Binder variants against a Mut7-C RNAse domain-containing protein

Target, a Mut7-C RNAse domain-containing protein from Gammaproteobacteria: MLPDPHFLADAMLGRLARWLRALGFDTRFDSSLDDPELVTLANAESRILLTRDRHLVTHLQPAQPLLITYDSPIEQLRQVIDACNLEAPRVLFTRCLICNVSLREASGEEVLLQCPHPASLLPEPAMCCPHCRRLYWHGSHTRRMCDTLKKALPGWLQQ

Starting design, an 86-residue minibinder: QLYTVEQLEAIAKKLEERFPDDGGVLLMLLAELIDVEMVKELAERAGVELDPEAFVRSMRQLDKESPEAVDRIWNRLERRAKEAAQ

Predicted structure:
């Protein structure tokens, strides 16, 4: 079983990074890094460097570049999925959209205090970021995410 | 009646400040997924007065006309959220 690739997104690709994290893929994003710092970090952590900057690729020569050639985040996501042969996640929200750390299952108290729905009505357990404590839960927004993905990537998601 | 960029940023900041632990606010970082029912629920839970339909229309229109302005709003919120978690 091959491990999932890890990514580093340049400053122009924040929306792509958030989509990748929502799908469970480890994706670093730090808009404060300059180009040499991005390349050094990507190489040091064996990350695929996602960038739209052709000059960066040709002159700084990161070990694992992926040049992003689309403008829209969903088309950018499709390019990454296709180029890296990414498999669809079984469930959304296994990784924090902000902190990029793995989520844990939320406690009953956290759901009671923070979720608009009782835990017994959720189709999947609510998740919590152990770093920033943000709660992620499944509802109309995750159905819209899935619908968007199905439209953009026919056959990628299993239902 | 649309919200200005400054109003959109102010509303987003209020939602983040009232619900730093609510992933629903963070899902607005995926601008194409914002919907009226989600915004209405978040605003109610946060005690923030806003017009959810106007907010969604304003964000979608801004994203179409100036996606970098939307990115600036969300990047500032993401940076603030990371700093608050430390």
């Amino acid at each position: 079983m091959l491990p999932d690739p890890h990514f580093l997104a340049d400053a122009m690709l924040g929306r792509l990074a958030r989509w990748l994290r929502a799908l469970g893929f480890d994706t670093r994003f730090d808009s404060s890094l300059d180009d040499p710092e991005l390349v050094t970090l990507a190489n040091a952590e064996s990350r695929i460097l996602l960038t739209r900057d052709r000059h960066l690729v040709t002159h700084l020569q990161p070990a694992q570049p992926l040049l992003i050639t689309y403008d829209s985040p969903i088309e950018q996501l499709r390019q990454v999925i296709d180029a890296c042969n990414l498999e669809a996640p079984r469930v959304l929200f296994t990784r924090c959209l902000i902190c990029n750390v793995s989520l844990r299952e939320a406690s009953g108290e956290e759901v009671l205090l923070q979720c608009p729905h009782p835990a017994s009505l959720l189709p999947e357990p609510a998740m919590c970021c152990p770093h920033c404590r943000r709660l992620y839960w499944h509802g109309s927004h995750t159905r819209r995410m899935c619908d968007t993905l199905k439209k953009a990537l026919p056959g990628w998601l299993q239902q | 009646q649309l919200y200005t960029v400054e109003q959109l940023e102010a509303i987003a900041k209020k939602l983040e400040e009232r619900f730093p632990d609510d992933g629903g606010v963070l899902l607005m970082l995926l601008a194409e997924l914002i919907d009226v029912e989600m915004v209405k629920e978040l605003a109610e839970r946060a005690g923030v007065e806003l017009d959810p339909e106007a907010f969604v229309r304003s964000m979608r229109q801004l994203d179409k006309e100036s996606p970098e302005a939307v990115d600036r709003i969300w990047n500032r919120l993401e940076r603030r959220a990371k700093e608050a978690a430390q």

The target site combined hydrophobic residues, including Trp19, Phe93, Ile98 and Met145, with arginines at positions 15, 18, 21, 133, 134 and 144. The binder's second helix lay across the hydrophobic surface, its first turn forming backbone hydrogen bonds with a target strand at Leu135. Acidic residues on the fourth and fifth helices met target Arg15 and Arg21. All structures and changes in binding described here were computed, not measured.

1. Phe19 to Leu was predicted to strengthen binding. In the loop before the second helix, phenylalanine had made no lasting target contact, and the smaller leucine only grazed target Arg134. Elsewhere, binder Glu32 gained contact with target Ile74, while binder Asp21 left target Arg133. These changes did not clearly explain the gain. Leu19 entered the working design, the best so far and the basis for each next variant.

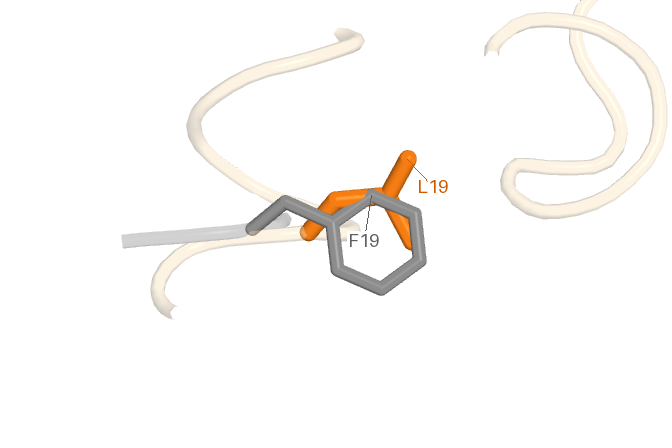
Phe19 to Leu, with the old side chain gray and the new one orange; target residues, blue in other close-ups, are too distant to appear. In every panel, a dashed line is a polar contact in that particular model; the text counts only contacts that most of the models share.

2. Glu41 to Tyr was expected to give a weaker binder. This third-helix glutamate had hydrogen bonded to target His117. Tyrosine instead rested against target Pro116 and Trp137 and bonded to the backbone of Gln114. The binder shifted, and its Pro67 lost a backbone hydrogen bond to target Arg15, so accommodating the ring may have cost more than it gained.

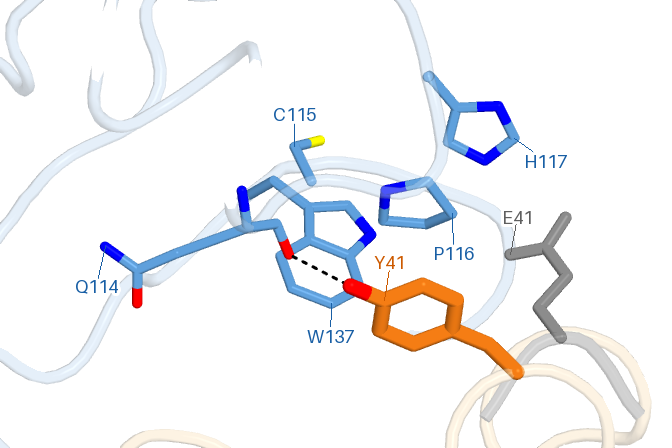
Glu41 to Tyr, with target Gln114, Pro116, His117 and Trp137.

3. Changing Ile34 to Asp weakened predicted binding. The backbone of Ile34, in the loop after the second helix, had hydrogen bonded to target Arg144, whereas aspartate made no persistent contact. An acid might seem suited to a nearby arginine, but isoleucine perhaps held the loop in the shape that bond required.

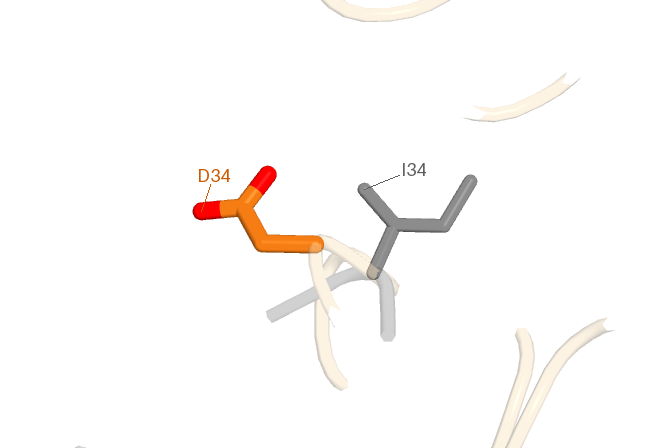
Ile34 to Asp, with the old binder overlaid on the new pose and no target residue near enough to show.

4. Together, Asp21 to Asn and Trp74 to Phe were predicted to strengthen binding greatly. At the start of the second helix, Asn21 kept the backbone pairing with target Leu135 and added a hydrogen bond to Gln114, plausibly because an amide can donate as well as accept. On the fifth helix, Trp74 had leaned on target Arg18 and Leu97, while the smaller phenylalanine merely brushed Arg18. Binder Asn75 and Lys82 gained contacts with target Phe29. Neither substitution was tested alone, and both were carried forward.

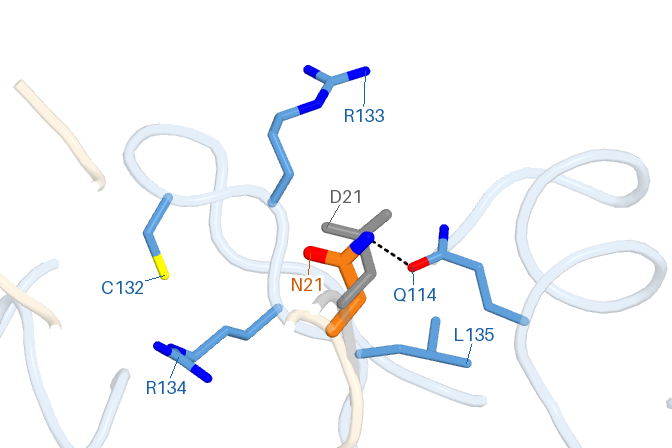
Asp21 to Asn, with target Gln114, Arg133, Arg134 and Leu135.

5. The variant combining Leu27 to Val and Asp71 to Asn was expected to be a weaker binder. From the second helix, Leu27 had reached target His141 and Met145, contacts the shorter valine lost. On the fifth helix, Asn71 replaced a salt bridge to target Arg15 with a hydrogen bond. Either poorer packing or the missing charge could have been responsible.

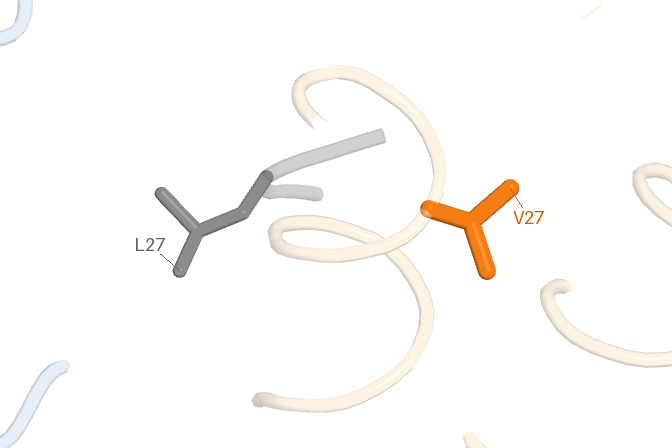
Leu27 to Val, with the old binder overlaid on the new pose and no target residue in range.

6. Val70 to Trp with Glu78 to Leu was predicted to weaken binding sharply. Both lay on the fifth helix. Valine had sat against target Arg15, which the bulky tryptophan hardly touched. Leu78 retained contact with target Ile98 but could not form glutamate's salt bridges to target Arg18 and Arg21, a likely contributor to the decline.

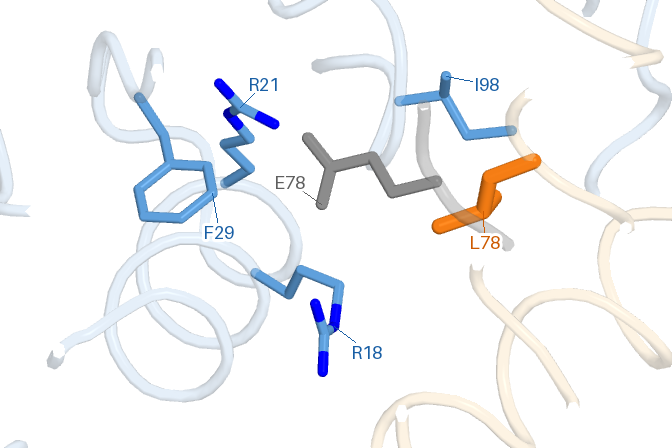
Glu78 to Leu, with target Arg18, Arg21, Phe29 and Ile98.

7. Asn21 to Trp was expected to make a much weaker binder. The hydrogen bond to target Gln114 and the backbone pairing with Leu135 both disappeared, leaving a glancing contact with Arg134. The large, rigid ring probably kept the binder's backbone from lining up with the target strand.

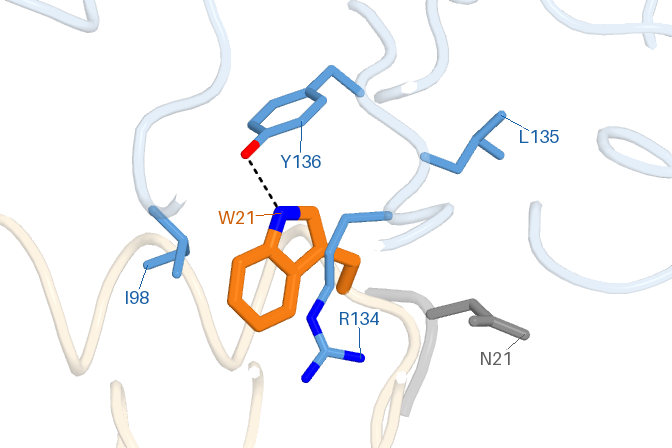
Asn21 to Trp, with the old binder overlaid on the new pose beside target Ile98, Arg134, Leu135 and Tyr136.

8. Predicted binding weakened greatly with Glu41 to Asp and Glu78 to Asp. Position 41 had no stable target contact before or after. Asp78 still touched target Ile98 but lost the salt bridges to target Arg18 and Arg21. Aspartate keeps the charge but is one methylene shorter, suggesting that reach mattered, although an effect of Asp41 could not be excluded.

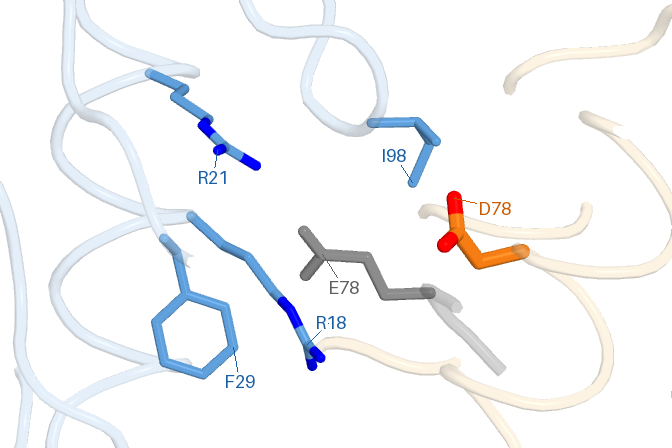
Glu78 to Asp, with target Arg18, Arg21, Phe29 and Ile98.

9. Asp22 to Met and Asp63 to Gln were jointly predicted to weaken binding. On the second helix, methionine lay against target Trp137 as aspartate had. On the fourth, glutamine reduced a salt bridge with target Arg15 to a hydrogen bond. Removing acids near this arginine-rich surface may have been costly, but the two effects were not separated.

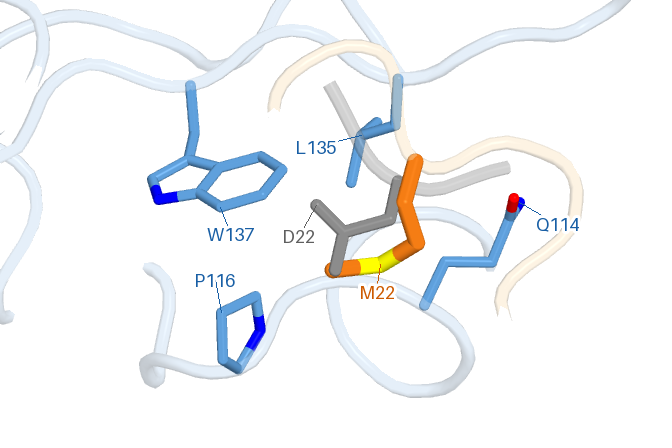
Asp22 to Met, with target Gln114, Pro116, Leu135 and Trp137.

10. With Asp35 to Ile and Glu78 to Trp, the design was expected to be a far weaker binder. Loop residue Asp35 had formed a salt bridge with target Arg144, and Glu78 had paired with target Arg18 and Arg21. Neither replacement carries a charge to sustain such pairs. The variant could not be placed reliably on the target, so its new contacts remained unknown.

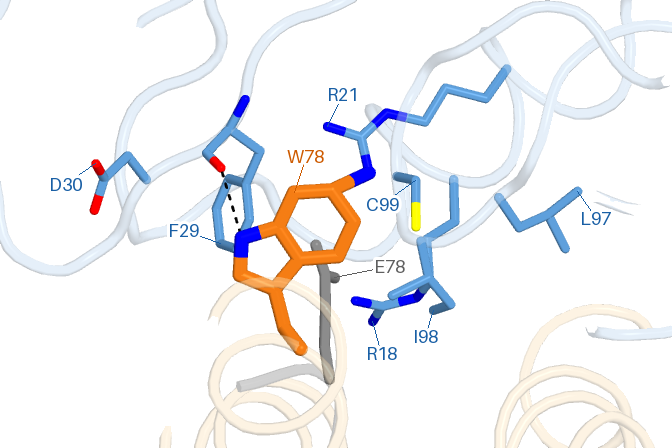
Glu78 to Trp, with target Arg18, Arg21, Phe29, Leu97 and Ile98.

11. Asn21 to Arg and Met38 to Glu were jointly predicted to strengthen binding. Binder Arg21 gave up the hydrogen bond to target Gln114 but kept the Leu135 backbone pairing, lying along target Gln114 and Arg133 despite the latter's like charge. On the third helix, Glu38 turned a marginal contact with target Arg144 into a salt bridge, while binder Asp35 lost its own bridge there. The new pairing may have been better placed, but neither substitution was isolated. Both joined the working design.

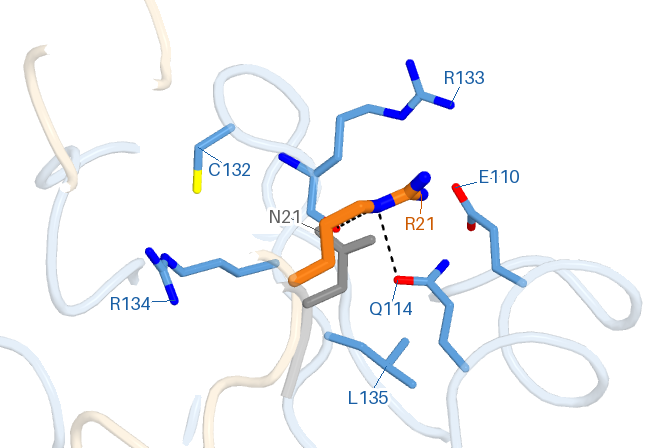
Asn21 to Arg, with target Glu110, Gln114, Arg133 and Leu135.

12. Glu78 to Tyr left predicted binding essentially unchanged. The salt bridges vanished, but tyrosine hydrogen bonded to target Arg21 and the Ile98 backbone, and nestled against Phe29 and Ile98. A ring with a polar tip apparently compensated for the lost charge. The working design retained glutamate.

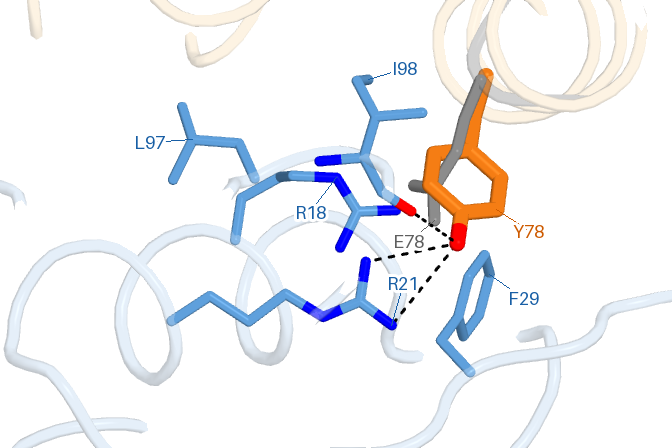
Glu78 to Tyr, with target Arg18, Arg21, Phe29, Leu97 and Ile98.

13. Glu16 to Gln was expected to yield a stronger binder. This first-helix position lost its salt bridge to target Arg134 and gained no consistent contact. Along the second helix, however, Val25 now met target Phe93 and Tyr136, and Leu27 met target Arg18, while Leu26 left target Ile98 and Arg134. Releasing the bridge may have let that helix settle more favorably. Gln16 was kept.

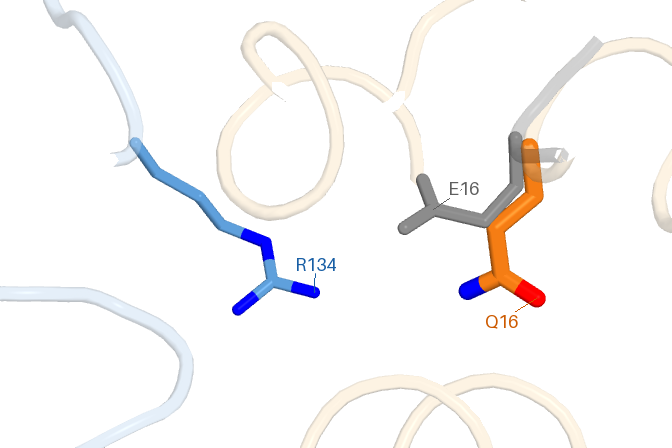
Glu16 to Gln, with target Arg134.

14. Val25 to Glu with Lys82 to Arg was predicted to weaken binding severely. Glu25 lost valine's contacts with target Phe93 and Tyr136 and only skimmed Arg134, while binder Met28 parted from target Trp19 and Leu97. On the fifth helix, Arg82 stayed against target Ile98 but lost lysine's hydrogen bond to the Phe29 backbone. A charge facing an aromatic patch was a plausible cause, though Arg82 may have contributed.

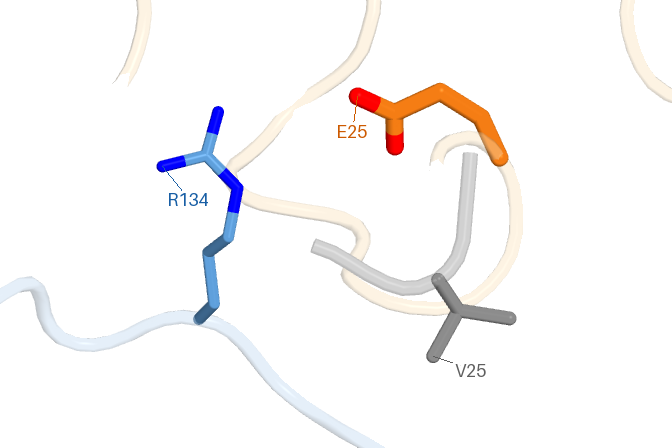
Val25 to Glu, with the old binder overlaid on the new pose beside target Arg134.

15. Pairing Glu32 to Trp with Ala85 to Tyr was expected to produce a weaker binder. Late in the second helix, Glu32 had contacted target Trp19 and Pro73 and formed a salt bridge with Arg15. Tryptophan kept only Trp19 and added target Met145. Near the binder's end, position 85 touched target Cys132 either way. The lost bridge could explain the result, as could binder Val25, Leu27 and Met28 each losing a contact.

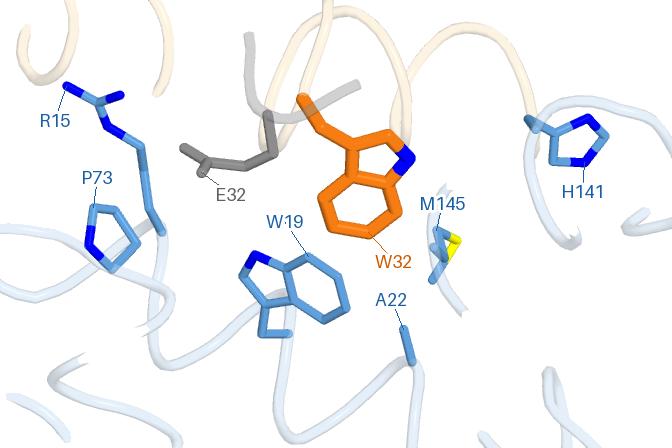
Glu32 to Trp, with target Arg15, Trp19, Pro73 and Met145.

The best design overall was variant 13, which differed from the start by Gln16, Leu19, Arg21, Glu38 and Phe74. It was expected to be a much stronger binder than the starting design, and its interface was modelled with confidence.

Final design: QLYTVEQLEAIAKKLQERLPRDGGVLLMLLAELIDVEEVKELAERAGVELDPEAFVRSMRQLDKESPEAVDRIFNRLERRAKEAAQ

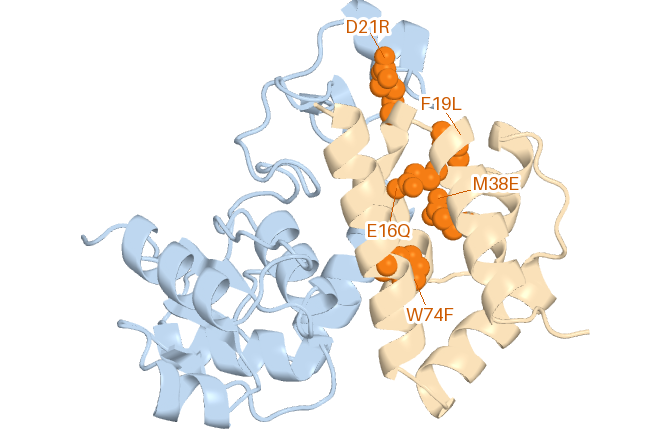
The final complex, with the target pale blue, the binder pale orange and side chains that differ from the start as orange spheres.

The predictions favored a hydrophobic second helix, with Val25 against target Phe93 and Tyr136, Met28 against target Trp19 and Leu97, and leucine at 27. Binder position 21 accepted side chains that preserved the backbone pairing with target Leu135, such as asparagine or arginine. Around this core, acids met the target's arginines: binder Glu32 and Asp63 at Arg15, binder Glu38 at Arg144, and binder Glu78 at Arg18 and Arg21. Position 78 appeared to need a long side chain with a polar tip, since tyrosine served about equally well. Not every salt bridge helped, as neutral glutamine was preferred at 16.

Single substitutions argued against tryptophan at 21, aspartate at 34 and tyrosine at 41. Paired substitutions suggested, less directly, avoiding a charge at 25, shorter side chains at 27 and 78, and removal of the acids facing target Arg15.